User: The target is the FAD-binding PCMH-type domain of probable aldehyde oxidase 3 from Oryza sativa subsp. japonica.

Target sequence: VVVTGDGWFHPKSVEEFHRLFDSNLFDERSVKIVASNTGSGVYKDQDLHDKYINISQIPELSAINRSSKGVEIGAVVSISQAIDILSDGGAVFRKIADHLSKVASPFVRNTATIGGNIIMAQRLSFSSDIATVLLAAGSTVTIQVAAKRMCITLEEFLKQPPCDSRTLLVSISIPDWGSDDGITFQTFRAAPR

Starting minibinder sequence: MSRILFVDLETKSGRVRIAARRDEDGNVYAALLNSRRDPRRVVRSDLDPDEALAIVRRERRRR

Predicted structure:
Amino acid sequence: VVVTGDGWFHPKSVEEFHRLFDSNLFDERSVKIVASNTGSGVYKDQDLHDKYINISQIPELSAINRSSKGVEIGAVVSISQAIDILSDGGAVFRKIADHLSKVASPFVRNTATIGGNIIMAQRLSFSSDIATVLLAAGSTVTIQVAAKRMCITLEEFLKQPPCDSRTLLVSISIPDWGSDDGITFQTFRAAPR
Amino acid sequence: MSRILFVDLETKSGRVRIAARRDEDGNVYAALLNSRRDPRRVVRSDLDPDEALAIVRRERRRR
């Protein structure tokens, strides 16, 4: 793992990510997990003791896998990219993509990650339209803690308190419900009266 | 812990999954998936967002 000045770490694999915590370099208070390529410098007013781990260079977290079971979207995939892949799918996927296109500005869609949104959705203070839609669609998440990888439902994930820094959200999987006339998927957005 | 309300109902006619949340500005966001075992039966597909939220709240209280 290469440390780039000001306490930034850029692991290139899930294994390197976990080795950072085994190395116990500066685990005194907190480390911040980010998915950004803008982190070559820190803001001038940041504390020198803060550490950052940028996971955007881990290829597995950027992967998009389509199979007969559905679509697996890596956690650092942008909302914009997620929209593109889902738009090329069956009816339920397309309805999800359409909804995602409506919830954020183009700038946010191009810079925000789907995994970051799901992580934030564990917080009471965070409103997530994306998590709402994905929950209804039967989604699961793949997480890894140390060497152990687990797949749990999004419902189970959202019932947990916010993840600690050692827990890595790897991907979100959306099942393929097909195009059968017996399947309907609806999203709603209504302003207050 | 998330504020999204969710139920997954398995009925004789099929499966219904409902997720809903009201944000700080009062906007309602909801999603519903309906999977029918018998496609010949008519299932209401025009559920009002407030009805969806009410259903989810009722089902959560039964747990």

Model: Every structure and outcome here is computed, and none has been confirmed by experiment.

User: Is the E24I mutant predicted to bind more strongly or more weakly than the starting design?

Model: More weakly, so it is dropped. Neither side chain at this binder loop position keeps a contact with the target. Binder A19 loses touch with target A136, but the contacts offer no clear explanation.

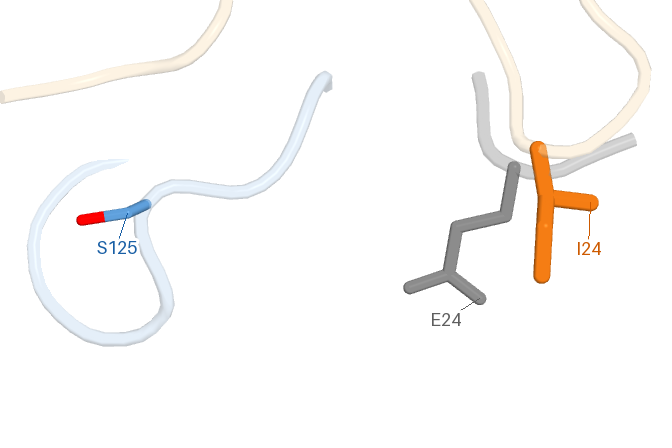
E24I near target S125, with the old side chain in gray, the new one in orange and target residues in blue. The close-ups each come from a single predicted structure, whose polar contacts are dashed; the description keeps to bonds found in a majority of the models.

User: What's the predicted binding outcome of R3A, N34F and D46P together?

Model: An improvement, and all three are kept. Binder loop residue D46 only grazes target Q186, whereas proline rests against target T184 and Q186. Binder A3 still touches target L124, and F34 preserves the backbone hydrogen bond to target T184. Proline's added contact may help, but no mutation is tested alone.

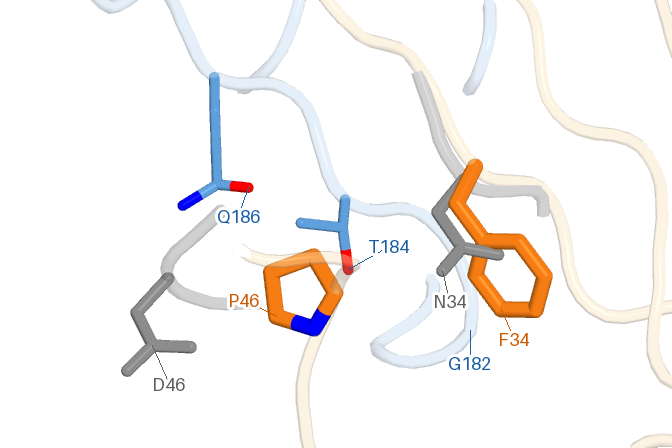
N34F and D46P with target G182, T184 and Q186.

User: Which is expected to bind more tightly, the Y29Q mutant or the best design so far?

Model: They look equivalent, so tyrosine stays. On the binder's third strand, glutamine lies against target R189 as tyrosine does, suggesting that this contact needs no ring. Binder M1 and S2 lose hydrogen bonds to the target without an evident net cost.

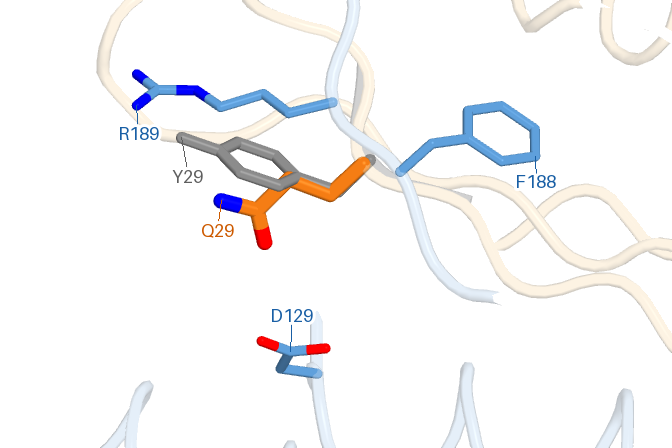
Y29Q with target D129, F188 and R189.

User: In what direction, if any, would L33V move predicted binding?

Model: Downward, so leucine stays. Binder L33, on the third strand, nestles against target W177, I183 and F185. Valine keeps both aromatic neighbors but trades target I183 for A136. The shorter side chain may fit this hydrophobic patch less well.

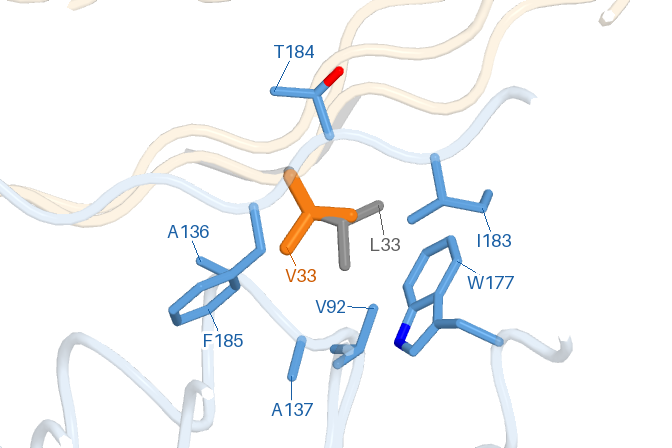
L33V with target A136, W177, I183 and F185.

User: Can a mutant with V28P, L33F and L53Y out-bind the best design so far?

Model: No, it is predicted to fall far short. Binder V28 makes a backbone hydrogen bond with target A190, which proline, lacking an amide hydrogen, loses. Binder F33 keeps leucine's partners and adds target A136, while Y53 in the helix gives up leucine's contact with target F188. Broken strand pairing is a plausible cause, though any of the three could contribute.

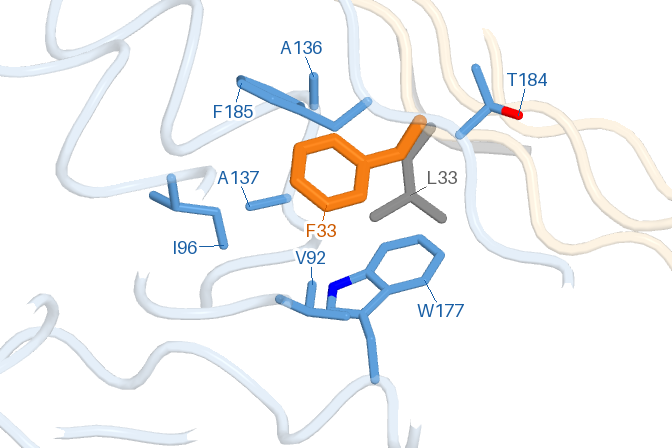
L33F with target A136, W177 and F185.

User: Would N27Q with P49A likely compromise the binder's hold?

Model: Unlikely; the hold is predicted to tighten, and both mutations carry forward. Binder N27 hydrogen-bonds to target R189 and touches P192, whereas the longer glutamine lies along R189 and bonds to the target A190 backbone. In the binder's helix, P49 touches target F188, and alanine extends this to R189 and A190. The pair may seat the binder closer to this strand, though their separate effects are unknown.

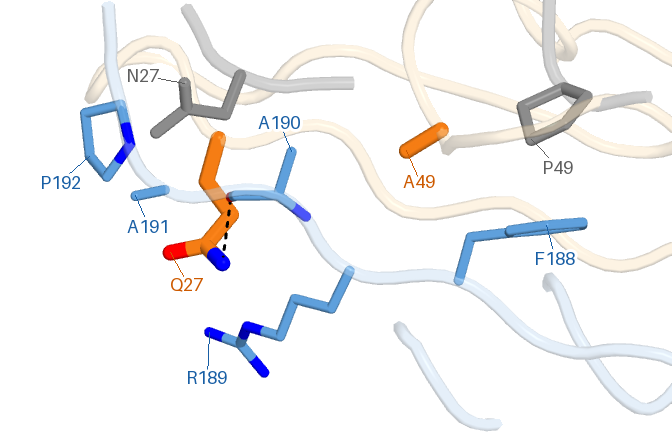
N27Q and P49A with target F188, R189, A190 and P192.

User: Is the mutant with V28A and D50L expected to be a stronger or weaker binder than the best design so far?

Model: A much weaker one, so it is set aside. Binder A28 retains the backbone bond to target A190. In the helix, however, binder D50 forms a salt bridge with target R193, while leucine only brushes target F188 and A190. Losing that charge pair may matter, as may losing valine's preference for strands.

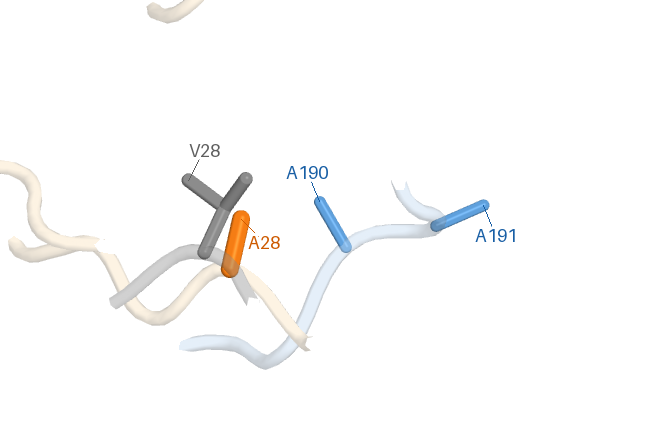
V28A with target A190 and A191.

User: What's the predicted outcome of R21H with A30E?

Model: A large reduction in binding. From the second strand, binder R21 hydrogen-bonds to the backbone of target L124 and F126. The shorter histidine bonds to target D129 instead. Binder E30 keeps alanine's backbone bond and contact with target F188, but puts a charge beside that hydrophobic ring. Either change could be costly.

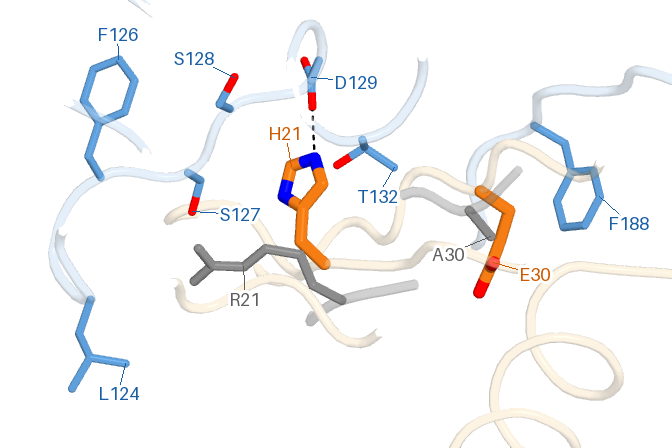
R21H and A30E with target L124, F126, D129 and F188.

User: Which should bind more tightly in the predictions, the best design so far or a mutant with S2G, Y29W and P39A?

Model: The best design so far. Binder S2 hydrogen-bonds to the backbone of target A121, Q122 and L158, and glycine loses all of this. Binder W29 still touches target R189, but lacks tyrosine's hydrogen bond to it and its contact with target D129. Binder A39 loses proline's faint contact with target D181 and G182. A looser N-terminus is one possible cause among these.

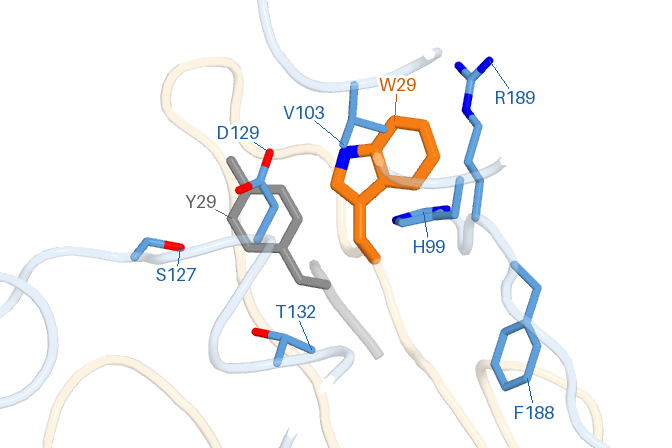
Y29W with target V103, D129, T132 and R189.

User: Which way, if any, would A31Q, F34H and D48G move predicted binding?

Model: Sharply downward, and the mutant has no reliable placement on the target, so its contacts cannot be read. Beforehand, binder A31 sits against target V133 and T187, F34 pairs with the target T184 backbone, and D48 grazes target F188. Glutamine may be too large and polar for alanine's spot, but it is not tested alone.

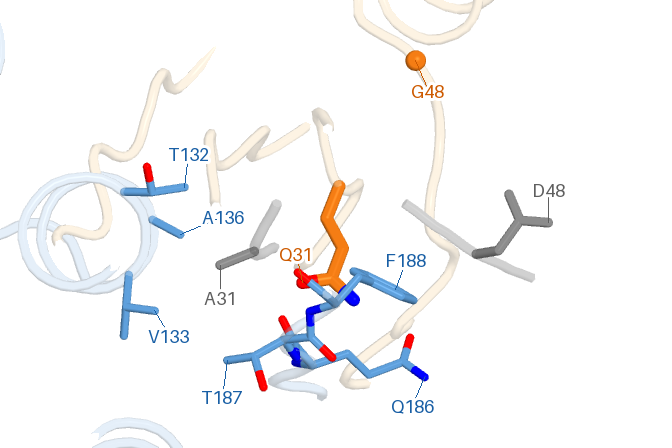
A31Q and D48G, laid onto the earlier design's pose, with target V133, T187 and F188.

User: Can A31P with L32M out-bind the best design so far?

Model: No, it falls far short in the prediction, again without a dependable pose. Binder L32 normally touches target F188 and bonds to the target Q186 backbone. Proline at neighboring position 31 could distort that strand pairing, although methionine may contribute too.

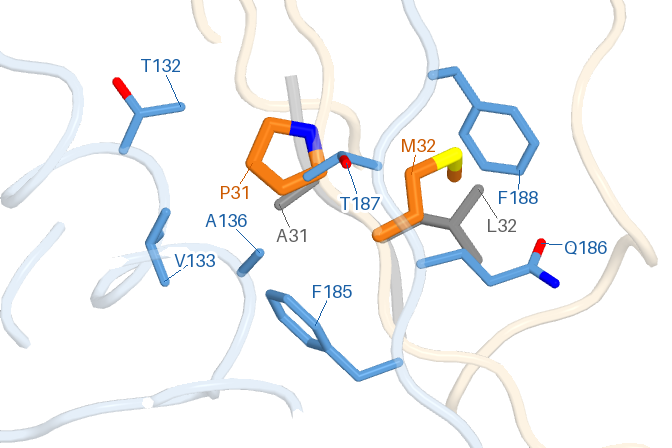
A31P and L32M with target V133, Q186, T187 and F188.

User: Would A19G with L33F likely compromise the hold?

Model: Yes, the predicted loss is large, and the binder's position becomes uncertain. Binder A19, on the second strand, normally rests on target T132 and L135, and L33 on target W177 and F185. Glycine removes a methyl group and can destabilize a strand, while phenylalanine may crowd its site. Both mutants containing L33F fare badly, but neither isolates it.

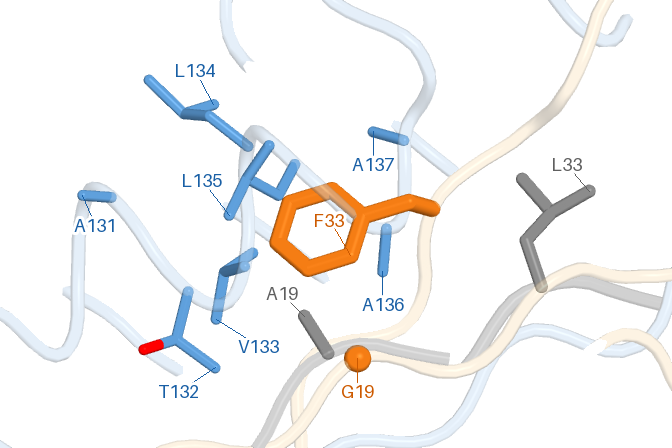
L33F and A19G, laid onto the earlier design's pose, with target T132, L135 and A136.

User: Does D48F give a stronger or weaker predicted binder than the best design so far?

Model: A much weaker one. Binder loop residue D48 just skims target F188, whereas phenylalanine meets target T184, farther along that strand. Binder M1 also loses backbone bonds to target Q122 and L124. This suggests a shifted pose, so a new hydrophobic contact need not be a gain.

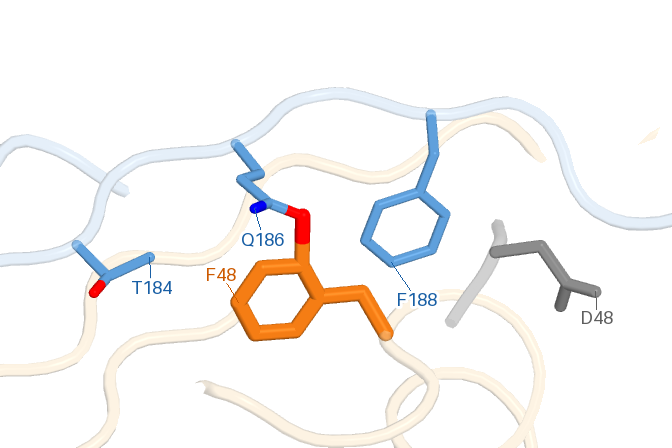
D48F with target T184, Q186 and F188, the old binder laid onto the new pose.

User: What's the expected binding outcome of A3Y with A49F?

Model: A large reduction. Binder Y3 leaves alanine's partner, target L124, for target S125 and S127. Binder F49 keeps target F188 and A190 but loses R189, and binder M1 loses backbone bonds. Either ring may be too bulky for the close fit that alanine allows.

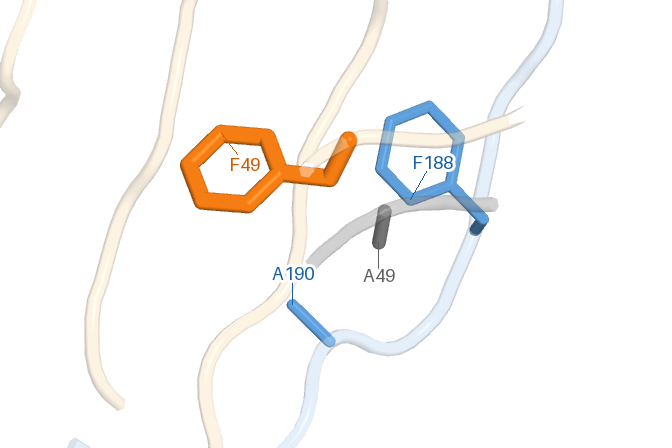
A49F with target F188 and A190, the old binder laid onto the new pose.

User: Which is predicted to bind more tightly, a mutant with L47I and D48E or the best design so far?

Model: The best design so far. Both original loop residues graze target F188; binder I47 brushes target Q186 instead, and E48 makes no lasting contact. Binder R21 also trades its bonds to the backbone of target L124 and F126 for ones with S127 and D129. These changes don't clearly explain the drop.

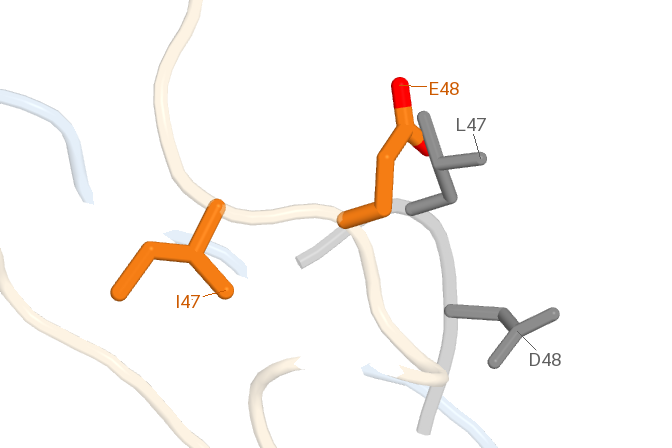
L47I and D48E, the old binder laid onto the new pose, with no target residue near enough to draw.

User: In what direction, if any, would F6L, F34Y and R36Y move predicted binding?

Model: Downward, so none is kept. Binder F6, on the first strand, leans on target L135 and E155, and leucine reaches neither. Binder Y34 and Y36 preserve the backbone pairing, but Y36 loses arginine's hydrogen bonds to target D181 and T184. The losses at 6 and 36 are both plausible causes.

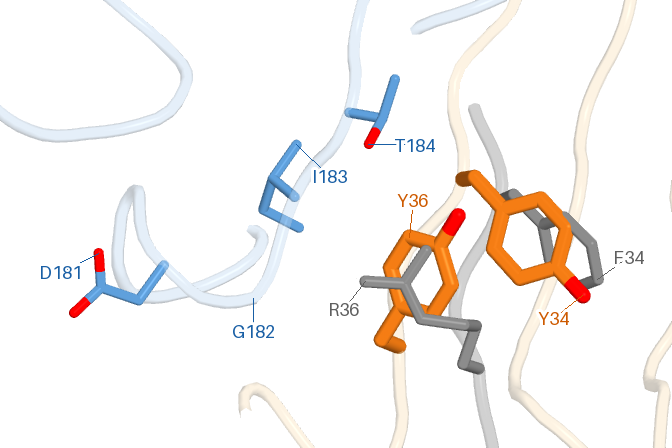
R36Y and F34Y with target D181, G182 and T184.

User: Can the Y29F mutant out-bind the best design so far?

Model: Yes, it is predicted to, and the mutation is kept. Binder Y29 touches target D129 and R189 and hydrogen-bonds to R189. Phenylalanine gives up that bond but retains both neighbors and adds target V103, T132, V133 and T187. Without the hydroxyl, the ring seems to settle deeper into a partly hydrophobic pocket. Neither polar glutamine nor larger tryptophan, the latter tested with other mutations, picks up those contacts.

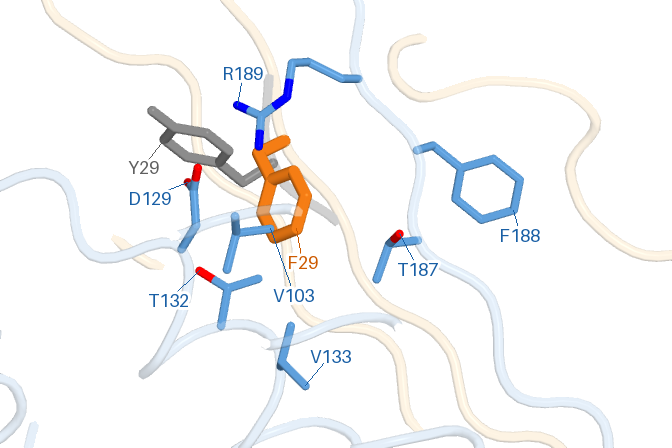
Y29F with target V103, D129, T132, V133, T187 and R189.

User: Which design is best overall, and what does this target want from a binder?

Model: The best carries R3A, N27Q, Y29F, N34F, D46P and P49A. It is predicted to bind far better than the starting design, with a confidently modelled interface.

Final sequence: MSAILFVDLETKSGRVRIAARRDEDGQVFAALLFSRRDPRRVVRSPLDADEALAIVRRERRRR

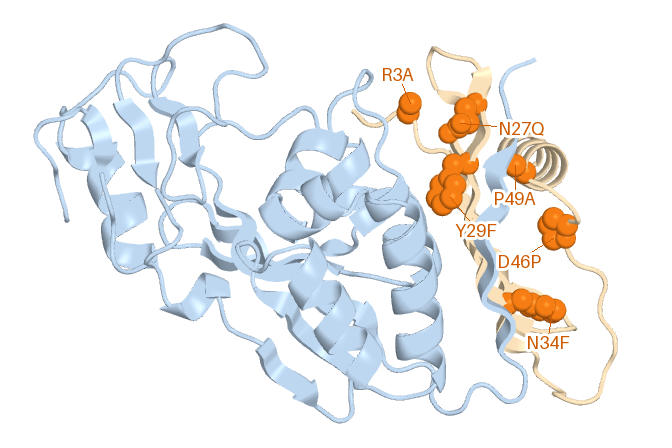
The final complex, with the target in pale blue, the binder in pale orange and side chains that differ from the start as orange spheres.

The predictions favor a binder strand whose residues 28, 30, 32, 34 and 36 pair through their backbone with target A190, F188, Q186, T184 and G182. Along it, single mutations support phenylalanine at 29, in the pocket by target V103 and V133, and leucine over valine at 33, against target W177 and F185.

The remaining preferences are less certain, since they come from combined mutations. They favor small alanines at binder 19, 31 and 49, against target L135, V133 and F188 respectively, and phenylalanine at 6 beside target L135. They also favor hydrogen-bonding side chains at binder S2 and R21 for the target's 121–127 stretch and at Q27 near target R189, with proline at 46 and aspartate retained at 50.

The predictions disfavor proline within the pairing strand, a charge at binder 30, glycine at 2 or 19, and bulky replacements at 3, 31, 48 or 49.